An arginine in a helix near the C-terminus of the TusC homolog from Pseudomonas aeruginosa lies between the heavy and light chains of the antibody Fv examined here. Around it, the site takes in several acidic side chains and the target's N-terminus.

Target sequence: MSQSLLIISRQSPWSGPSAREALDIALAGGAFDLPVGMLFLDDGAFQLAPGQHPAHLQQKDLQANLQALPMFGVDDLYVSARSLRERGLAEERLALAVEVLDDQALRDLLQRYDQVITL

Starting design: VH: EVQLVQSGAEVKKPGESLKISCKGSGYTFTSIKIGWVRQMPGKGLEWMGIINPSIGLTRYSPSFQGQVTISADKSITTAYLQWSSLKASDTAMYYCARPYIQYILGYWGQGTLVTVSS VL: DIVMTQTPLSSPVTLGQPASISCRSSQSLVRPNGFTYLSWLQQRPGQPPRLLIYDLSNRFSGVPDRFSGSGAGTDFTLKISRVEAEDVGVYYCMQALNKTITFGGGTKVEIK

In silico complex, binder last:
């Protein structure tokens, strides 16, 4: 039984390579048919910004690759409701379909993974 | 506040096509998968499959692969279960269900009774 | 496929008395982190299924504390500490270990 992995992506697209590194790990896990989920937390929520949001311009290639995640078997995608609210991001306008979780659902989600890594 | 409202009961003859619906509200429809469950008269529950409505990606239980089509129209927040040619053995109650998280089926539609008889 | 077997098929109980429902899986439902992927559903007469217990022992929102789940590996139990009239119905165990779902055959709880 393969181990499940949750990747927590916490960094904005403009704060260095961590957002891309988290994506690359998720894609690699999906390519090997591993149970992988991805959680956008804190400034990582800006990776989901819509096309007219200022953050989008720095991340066109990143968002194109994020949208490929489900096709590579990584379709367990999540975002913190609190992180969206604190950053003024409307859940109905996000660039990627992700499940929006309140804090209790986040705690429940974290417990269901064999491994959790944060970038 | 999460609600799944299914289309009404159907009475059909063998060989006819049918498409039943499940409309989700109270949440962002494209953010969460929708599954379908069959319950034959007097029998237990059977998992049919699930769809990611944002991209239309489906996974079917092996027993139902090729027997039904699961689809979604995200513009009207609706998932569908569809037969191209009904059989009498398709007579059953059909439920849609949405997870709390992952595959924990926390929210259920009211059911759609499909009766197929000659 | 993981086969889920429930016993008993029917459990007549007296109001106010406990009920115990068993479920057995054909393989372990426990992942390396120790977490068990087992749920319990209730279906009252004429109603859709309702989630009672998830991840072995967690009660879902709105579920009374007279319902409890327990078990280990392949053997699982749902207990109702004091059966009430509203508890009449069919109870199903459900596994979701590998992004697939299978249900037990159901146990009918009824008042005698």
């Amino acid at each position: 039984m393969s181990q499940s992995l949750l990747i927590i992506s916490r960094q904005s697209p403009w704060s260095g390579p961590s957002a891309r590194e988290a994506l690359d790990i998720a894609l690699a896990g999906g390519a090997f048919d591993l149970p992988v989920g991805m959680l956008f937390l804190d400034d990582g929520a800006f990776q989901l910004a819509p096309g007219q949001h200022p953050a989008h311009l720095q991340q066109k290639d990143l968002q194109a690759n994020l949208q490929a995640l489900p096709m590579f078997g990584v379709d367990d995608l999540y975002v913190s409701a609190r992180s969206l609210r604190e950053r003024g991001l409307a859940e109905e306008r996000l660039a990627l379909a992700v499940e929006v979780l309140d804090d209790q659902a986040l705690r429940d989600l974290l417990q269901r993974y064999d491994q959790v890594i944060t970038l | 506040e999460v609600q799944l409202v299914q289309s009404g009961a159907e009475v059909k003859k063998p060989g006819e096509s049918l498409k039943i619906s499940c409309k989700g509200s109270g949440y962002t429809f494209t953010s969460i998968k929708i599954g379908w469950v069959r319950q034959m008269p007097g029998k237990g529950l059977e998992w049919m499959g699930i769809i990611n409505p944002s991209i239309g990606l489906t996974r079917y239980s092996p027993s139902f692969q090729g027997q039904v089509t699961i689809s979604a129209d995200k513009s009207i927040t609706t998932a569908y279960l569809q037969w191209s040619s009904l059989k009498a053995s398709d007579t059953a109650m059909y439920y849609c269900a949405r997870p709390y998280i992952q595959y924990i089926l926390g929210y259920w539609g009211q059911g759609t009774l499909v009766t197929v008889s000659s | 496929d993981i086969v889920m077997t429930q016993t008993p098929l029917s459990s007549p109980v007296t109001l106010g008395q406990p009920a115990s429902i068993s479920c057995r899986s054909s393989q372990s439902l426990v992942r390396p982190n120790g977490f068990t992927y087992l749920s319990w559903l209730q279906q009252r007469p004429g109603q859709p299924p309702r989630l009672l217990i998830y991840d072995l022992s967690n009660r879902f929102s709105g579920v009374p504390d007279r319902f409890s789940g327990s078990g280990a590996g392949t053997d699982f139990t749902l207990k109702i500490s004091r059966v009430e009239a509203e508890d009449v119905g069919v109870y199903y165990c459900m596994q979701a270990l590998n992004k697939t779902i299978t249900f037990g055959g159901g146990t009918k709880v009824e008042i005698k």

Binder residues carry the prefix H: (heavy) or L: (light), target residues have none, and numbering is sequential along each chain. The arginine, R112, initially meets CDR-H3, CDR-L1 and CDR-L2, while basic binder residues pair with D75, D76 and D114. All structures and binding changes described here are computed predictions, not laboratory measurements.

## Round 1

H:L57->F is predicted to be tolerated, with no real advantage. Leucine and phenylalanine alike only graze D75 from CDR-H2, which suggests that the ring finds little extra surface to cover. The starting design is kept.

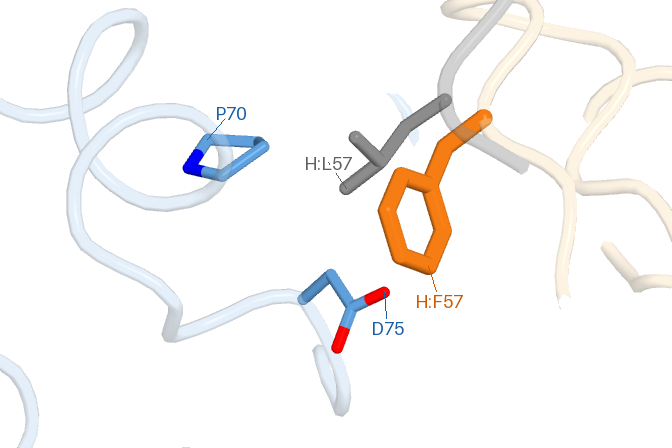
H:L57->F beside P70 and D75, with the old side chain in gray, the new one in orange and target residues in blue. Dashes in these pictures mark polar contacts in a single prediction; the text follows the consensus of the predictions, so the two can differ.

## Round 2

Together, H:L57->D, L:F35->Y and L:D55->E give a poorer predicted binder and are dropped. The light-chain substitutions preserve the packing against Q111 and R112 and the salt bridge to R112. H:D57 has no lasting contact, and H:K33 loses its pairing with D76. Repulsion between the new aspartate and D75 is plausible, but no substitution is isolated.

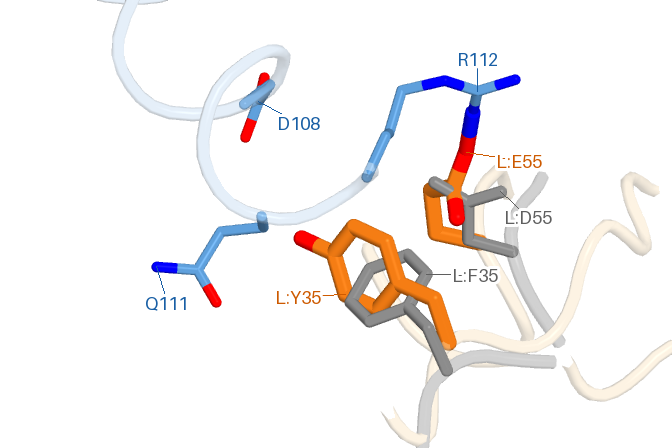
L:F35->Y and L:D55->E with D108, Q111 and R112.

## Round 3

L:F35->N underperforms in silico and is set aside. The CDR-L1 phenylalanine rests against Q111 and R112, whereas asparagine reaches only Q111, and nearby L:N33 loses its hydrogen bond to the Q111 backbone. A short polar side chain may support this loop less well.

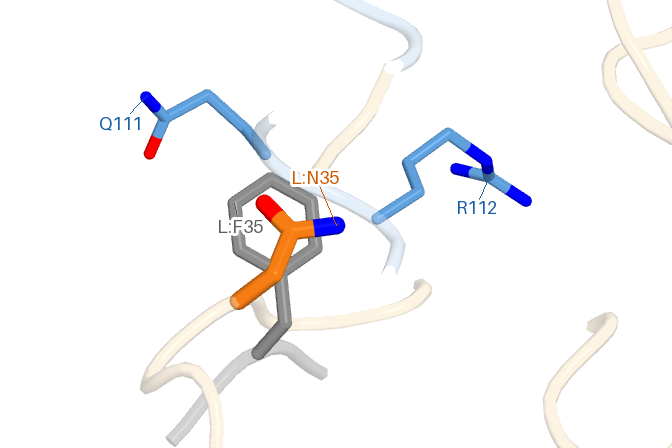
L:F35->N next to Q111 and R112.

## Round 4

Predicted binding is essentially unchanged by H:S31->Y, H:I55->F and L:N33->W. H:Y31 settles against A97, and H:F55 extends its position's packing from P70 to D75, L77 and A97. L:W33 still engages D114 but forfeits the asparagine's hydrogen bonds to the Q111 and Y113 backbone. Gains and losses may cancel, and the start remains the best design so far.

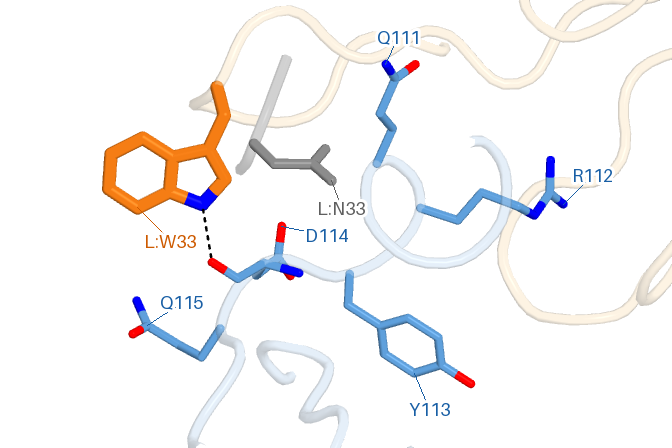
L:N33->W along the target stretch from Q111 to Q115.

## Round 5

The pair H:I32->H and H:Q102->L is predicted to be severely damaging and is rejected. Histidine gives up the isoleucine's packing against E99. In CDR-H3, leucine still lies against L109 and R112 but cannot reproduce the glutamine's hydrogen bonds to R112 and Y113. Losing the amide is a likely cause, though this round cannot separate the substitutions.

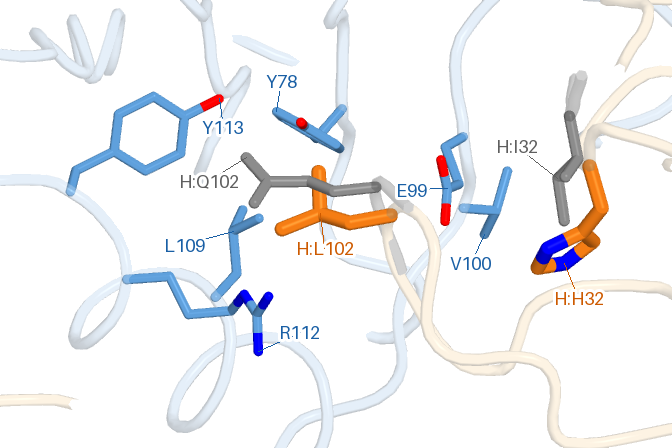
H:Q102->L and H:I32->H with Y78, E99, V100, L109, R112 and Y113.

## Round 6

With L:Y37->F, the Fv is predicted to bind better and becomes the best design so far. Removing the hydroxyl sacrifices a hydrogen bond to the R112 backbone, but the ring stays against R112, and L:P32 gains contact with M1. Perhaps that bond does not repay the cost of taking a polar group out of water.

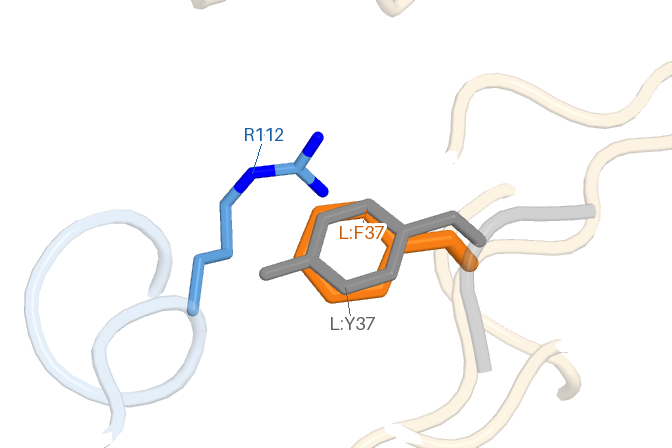
L:Y37->F beside R112.

## Round 7

Combining L:R31->W with L:K99->H yields a far poorer predicted binder, so neither is kept. Tryptophan touches S4 and D114 and bonds to the R112 backbone, but lacks the arginine's salt bridge to D114 and hydrogen bond to the S2 backbone. Histidine loses the lysine's salt bridge to D76. Removing positive charges that face acidic residues probably accounts for the decline.

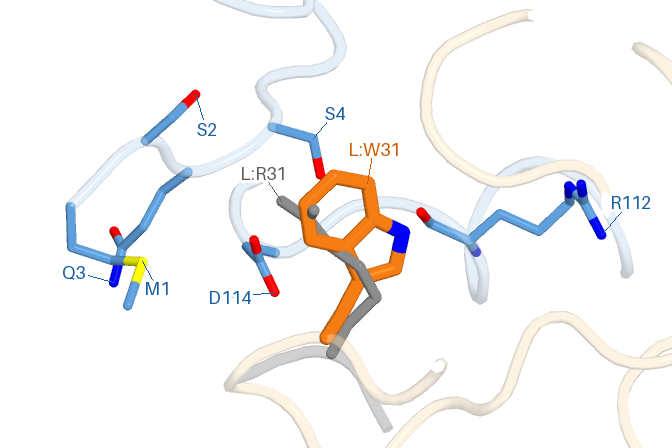
L:R31->W among M1, S2, S4, R112 and D114.

## Round 8

A variant carrying H:T28->K, H:I104->M and L:F35->T slightly underperforms in silico and is not retained. Lysine loses the hydrogen bond from H:T28 to E91, and methionine only brushes R112, where isoleucine packs. L:T35 keeps its packing partners and adds a hydrogen bond to the Q111 backbone. The small net cost cannot be assigned to any one substitution.

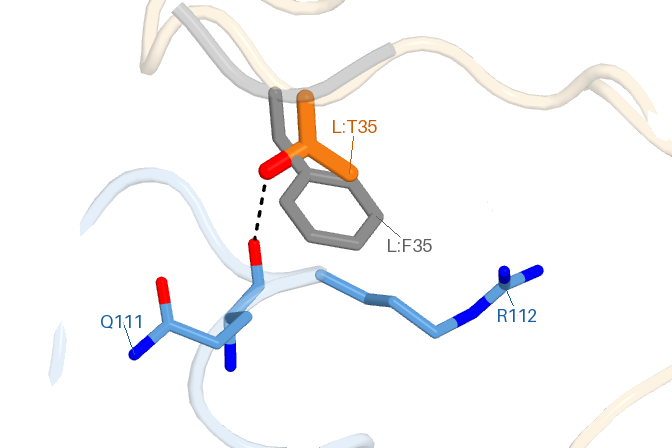
L:F35->T next to Q111 and R112.

## Round 9

On its own, L:R31->Q is predicted to be damaging. Glutamine bonds to the R112 backbone, leaving behind the arginine's contacts with M1 and S2 and its salt bridge to D114. As in round 7, a neutral residue seems unable to replace a long, positive one here, and arginine stays.

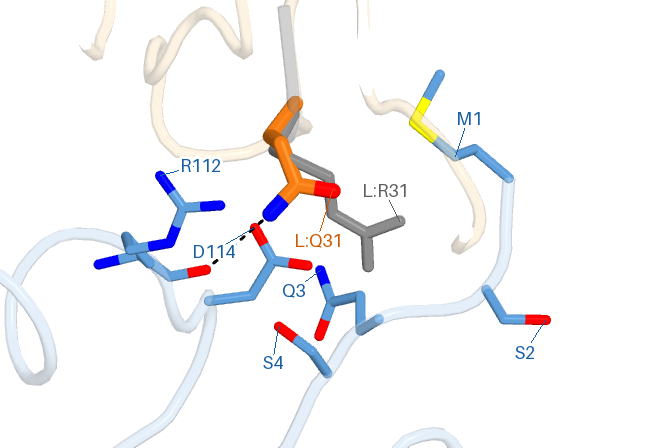
L:R31->Q with the target's N-terminal residues, R112 and D114.

## Round 10

The Fv is predicted to bind far worse with H:Q102->Y, which is discarded. Glutamine hydrogen-bonds to Y78, R112 and Y113 and lies against L109, while tyrosine merely leans on R112. Neighbouring H:Y100 and H:I101 also lose contacts with the helix. Read alongside round 5, this suggests a spot suited to a slender, flexible amide.

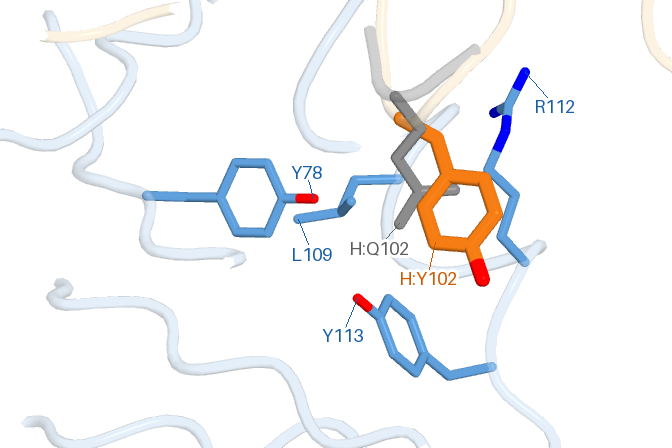
H:Q102->Y among Y78, L109, R112 and Y113.

## Round 11

L:P32->Y, L:F35->K and L:I101->A are jointly predicted to be advantageous, and all are carried forward. Tyrosine retains the proline's packing against M1 and D114, reaches Q3 and hydrogen-bonds to the M1 backbone. Its own backbone also bonds to D114, and unlike proline it has an NH to donate. Lysine trades packing against R112 for a hydrogen bond to Q111, while neither L:I101 nor L:A101 makes a persistent target contact. The tyrosine offers the readiest explanation, but is not tested alone.

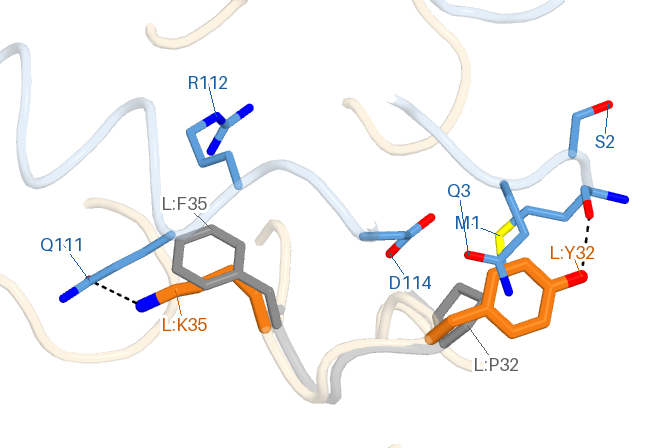
L:P32->Y and L:F35->K with M1, Q3, Q111, R112 and D114.

## Round 12

H:S54->V makes a poorer predicted binder, so serine is retained. Valine packs against A97, which serine hardly reaches, and H:F29 gains contacts with A81 and V100, although L:R31 loses its packing against D114. These contacts do not explain the result.

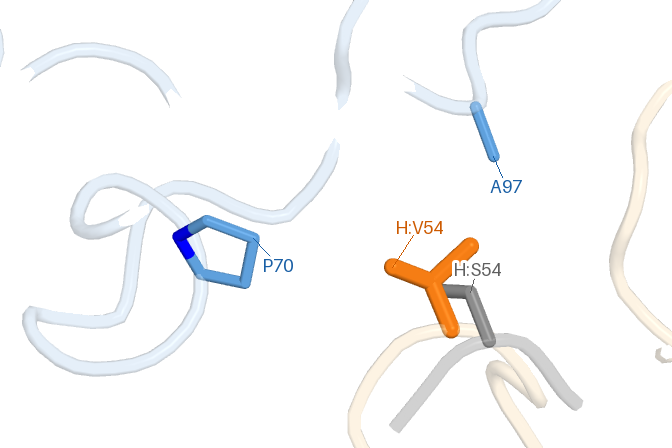
H:S54->V near P70 and A97.

## Round 13

L:F37->K underperforms by a wide margin in silico and is rejected. Lysine packs against R112, as phenylalanine does, and restores the backbone hydrogen bond seen with tyrosine, but it brings a positive charge close to the arginine. Repulsion and the loss of the ring probably outweigh that bond.

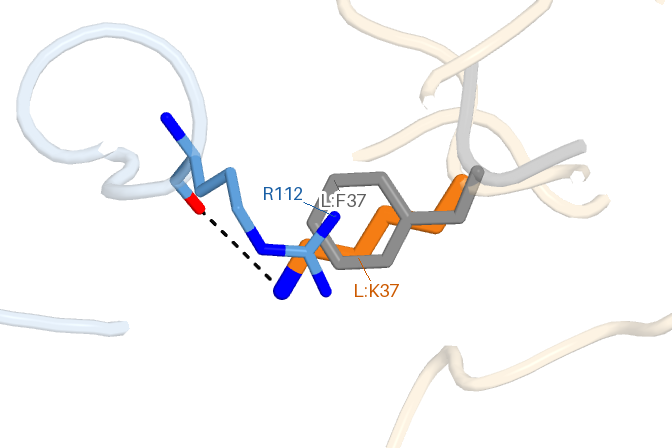
L:F37->K beside R112.

## Round 14

The variant with H:I32->H and L:A96->D outperforms the best design so far in silico and replaces it. Histidine exchanges packing against E99 for a hydrogen bond to the V100 backbone. In CDR-L3, where alanine has no stable contact, aspartate forms a salt bridge with R112. Either substitution could contribute, and the histidine's presence here points further toward H:Q102->L as the main liability in round 5.

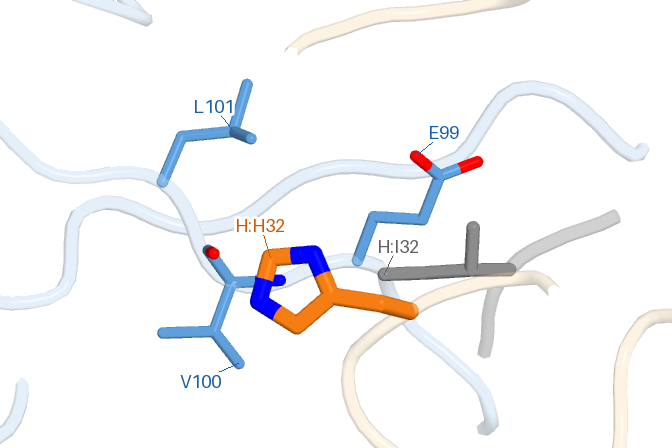
H:I32->H alongside E99, V100 and L101.

## The resulting design and the site's preferences

The best design overall is that of round 14, a far better predicted binder than the start. It carries H:I32->H, L:P32->Y, L:F35->K, L:Y37->F, L:A96->D and L:I101->A.

Final design: VH: EVQLVQSGAEVKKPGESLKISCKGSGYTFTSHKIGWVRQMPGKGLEWMGIINPSIGLTRYSPSFQGQVTISADKSITTAYLQWSSLKASDTAMYYCARPYIQYILGYWGQGTLVTVSS VL: DIVMTQTPLSSPVTLGQPASISCRSSQSLVRYNGKTFLSWLQQRPGQPPRLLIYDLSNRFSGVPDRFSGSGAGTDFTLKISRVEAEDVGVYYCMQDLNKTATFGGGTKVEIK

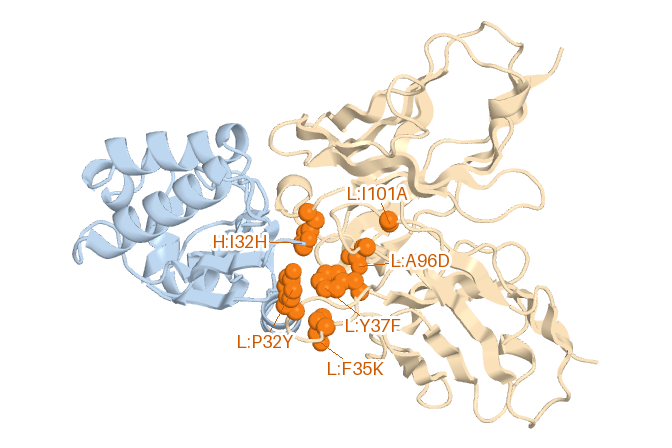
The whole final complex, with the target in pale blue, the binder in pale orange and side chains that differ from the start as orange spheres.

The predictions favor a binder that surrounds R112 with nonpolar surface, from L:F37 and H:I104, and with carboxylates, from L:D55 and L:D96. Next to these, they favor the amide of H:Q102, which bonds to Y78, R112 and Y113, while aromatic H:Y100 and aliphatic H:I101 cover the helix around A105 and D108.

The acidic surroundings call for positive side chains, most clearly L:R31 opposite D114, with H:K33, H:R59 and L:K99 serving the patch at D75 and D76. At the edges, the best models place tyrosine against the N-terminus, lysine at Q111 and histidine at the V100 backbone, although each is supported only in combination with other substitutions.

The predictions disfavor neutral replacements for L:R31, leucine or tyrosine in place of H:Q102, asparagine at L:35, valine at H:54 and a positive charge at L:37. At this site, an added contact appears to matter less than whether a side chain's charge and shape suit its neighbours.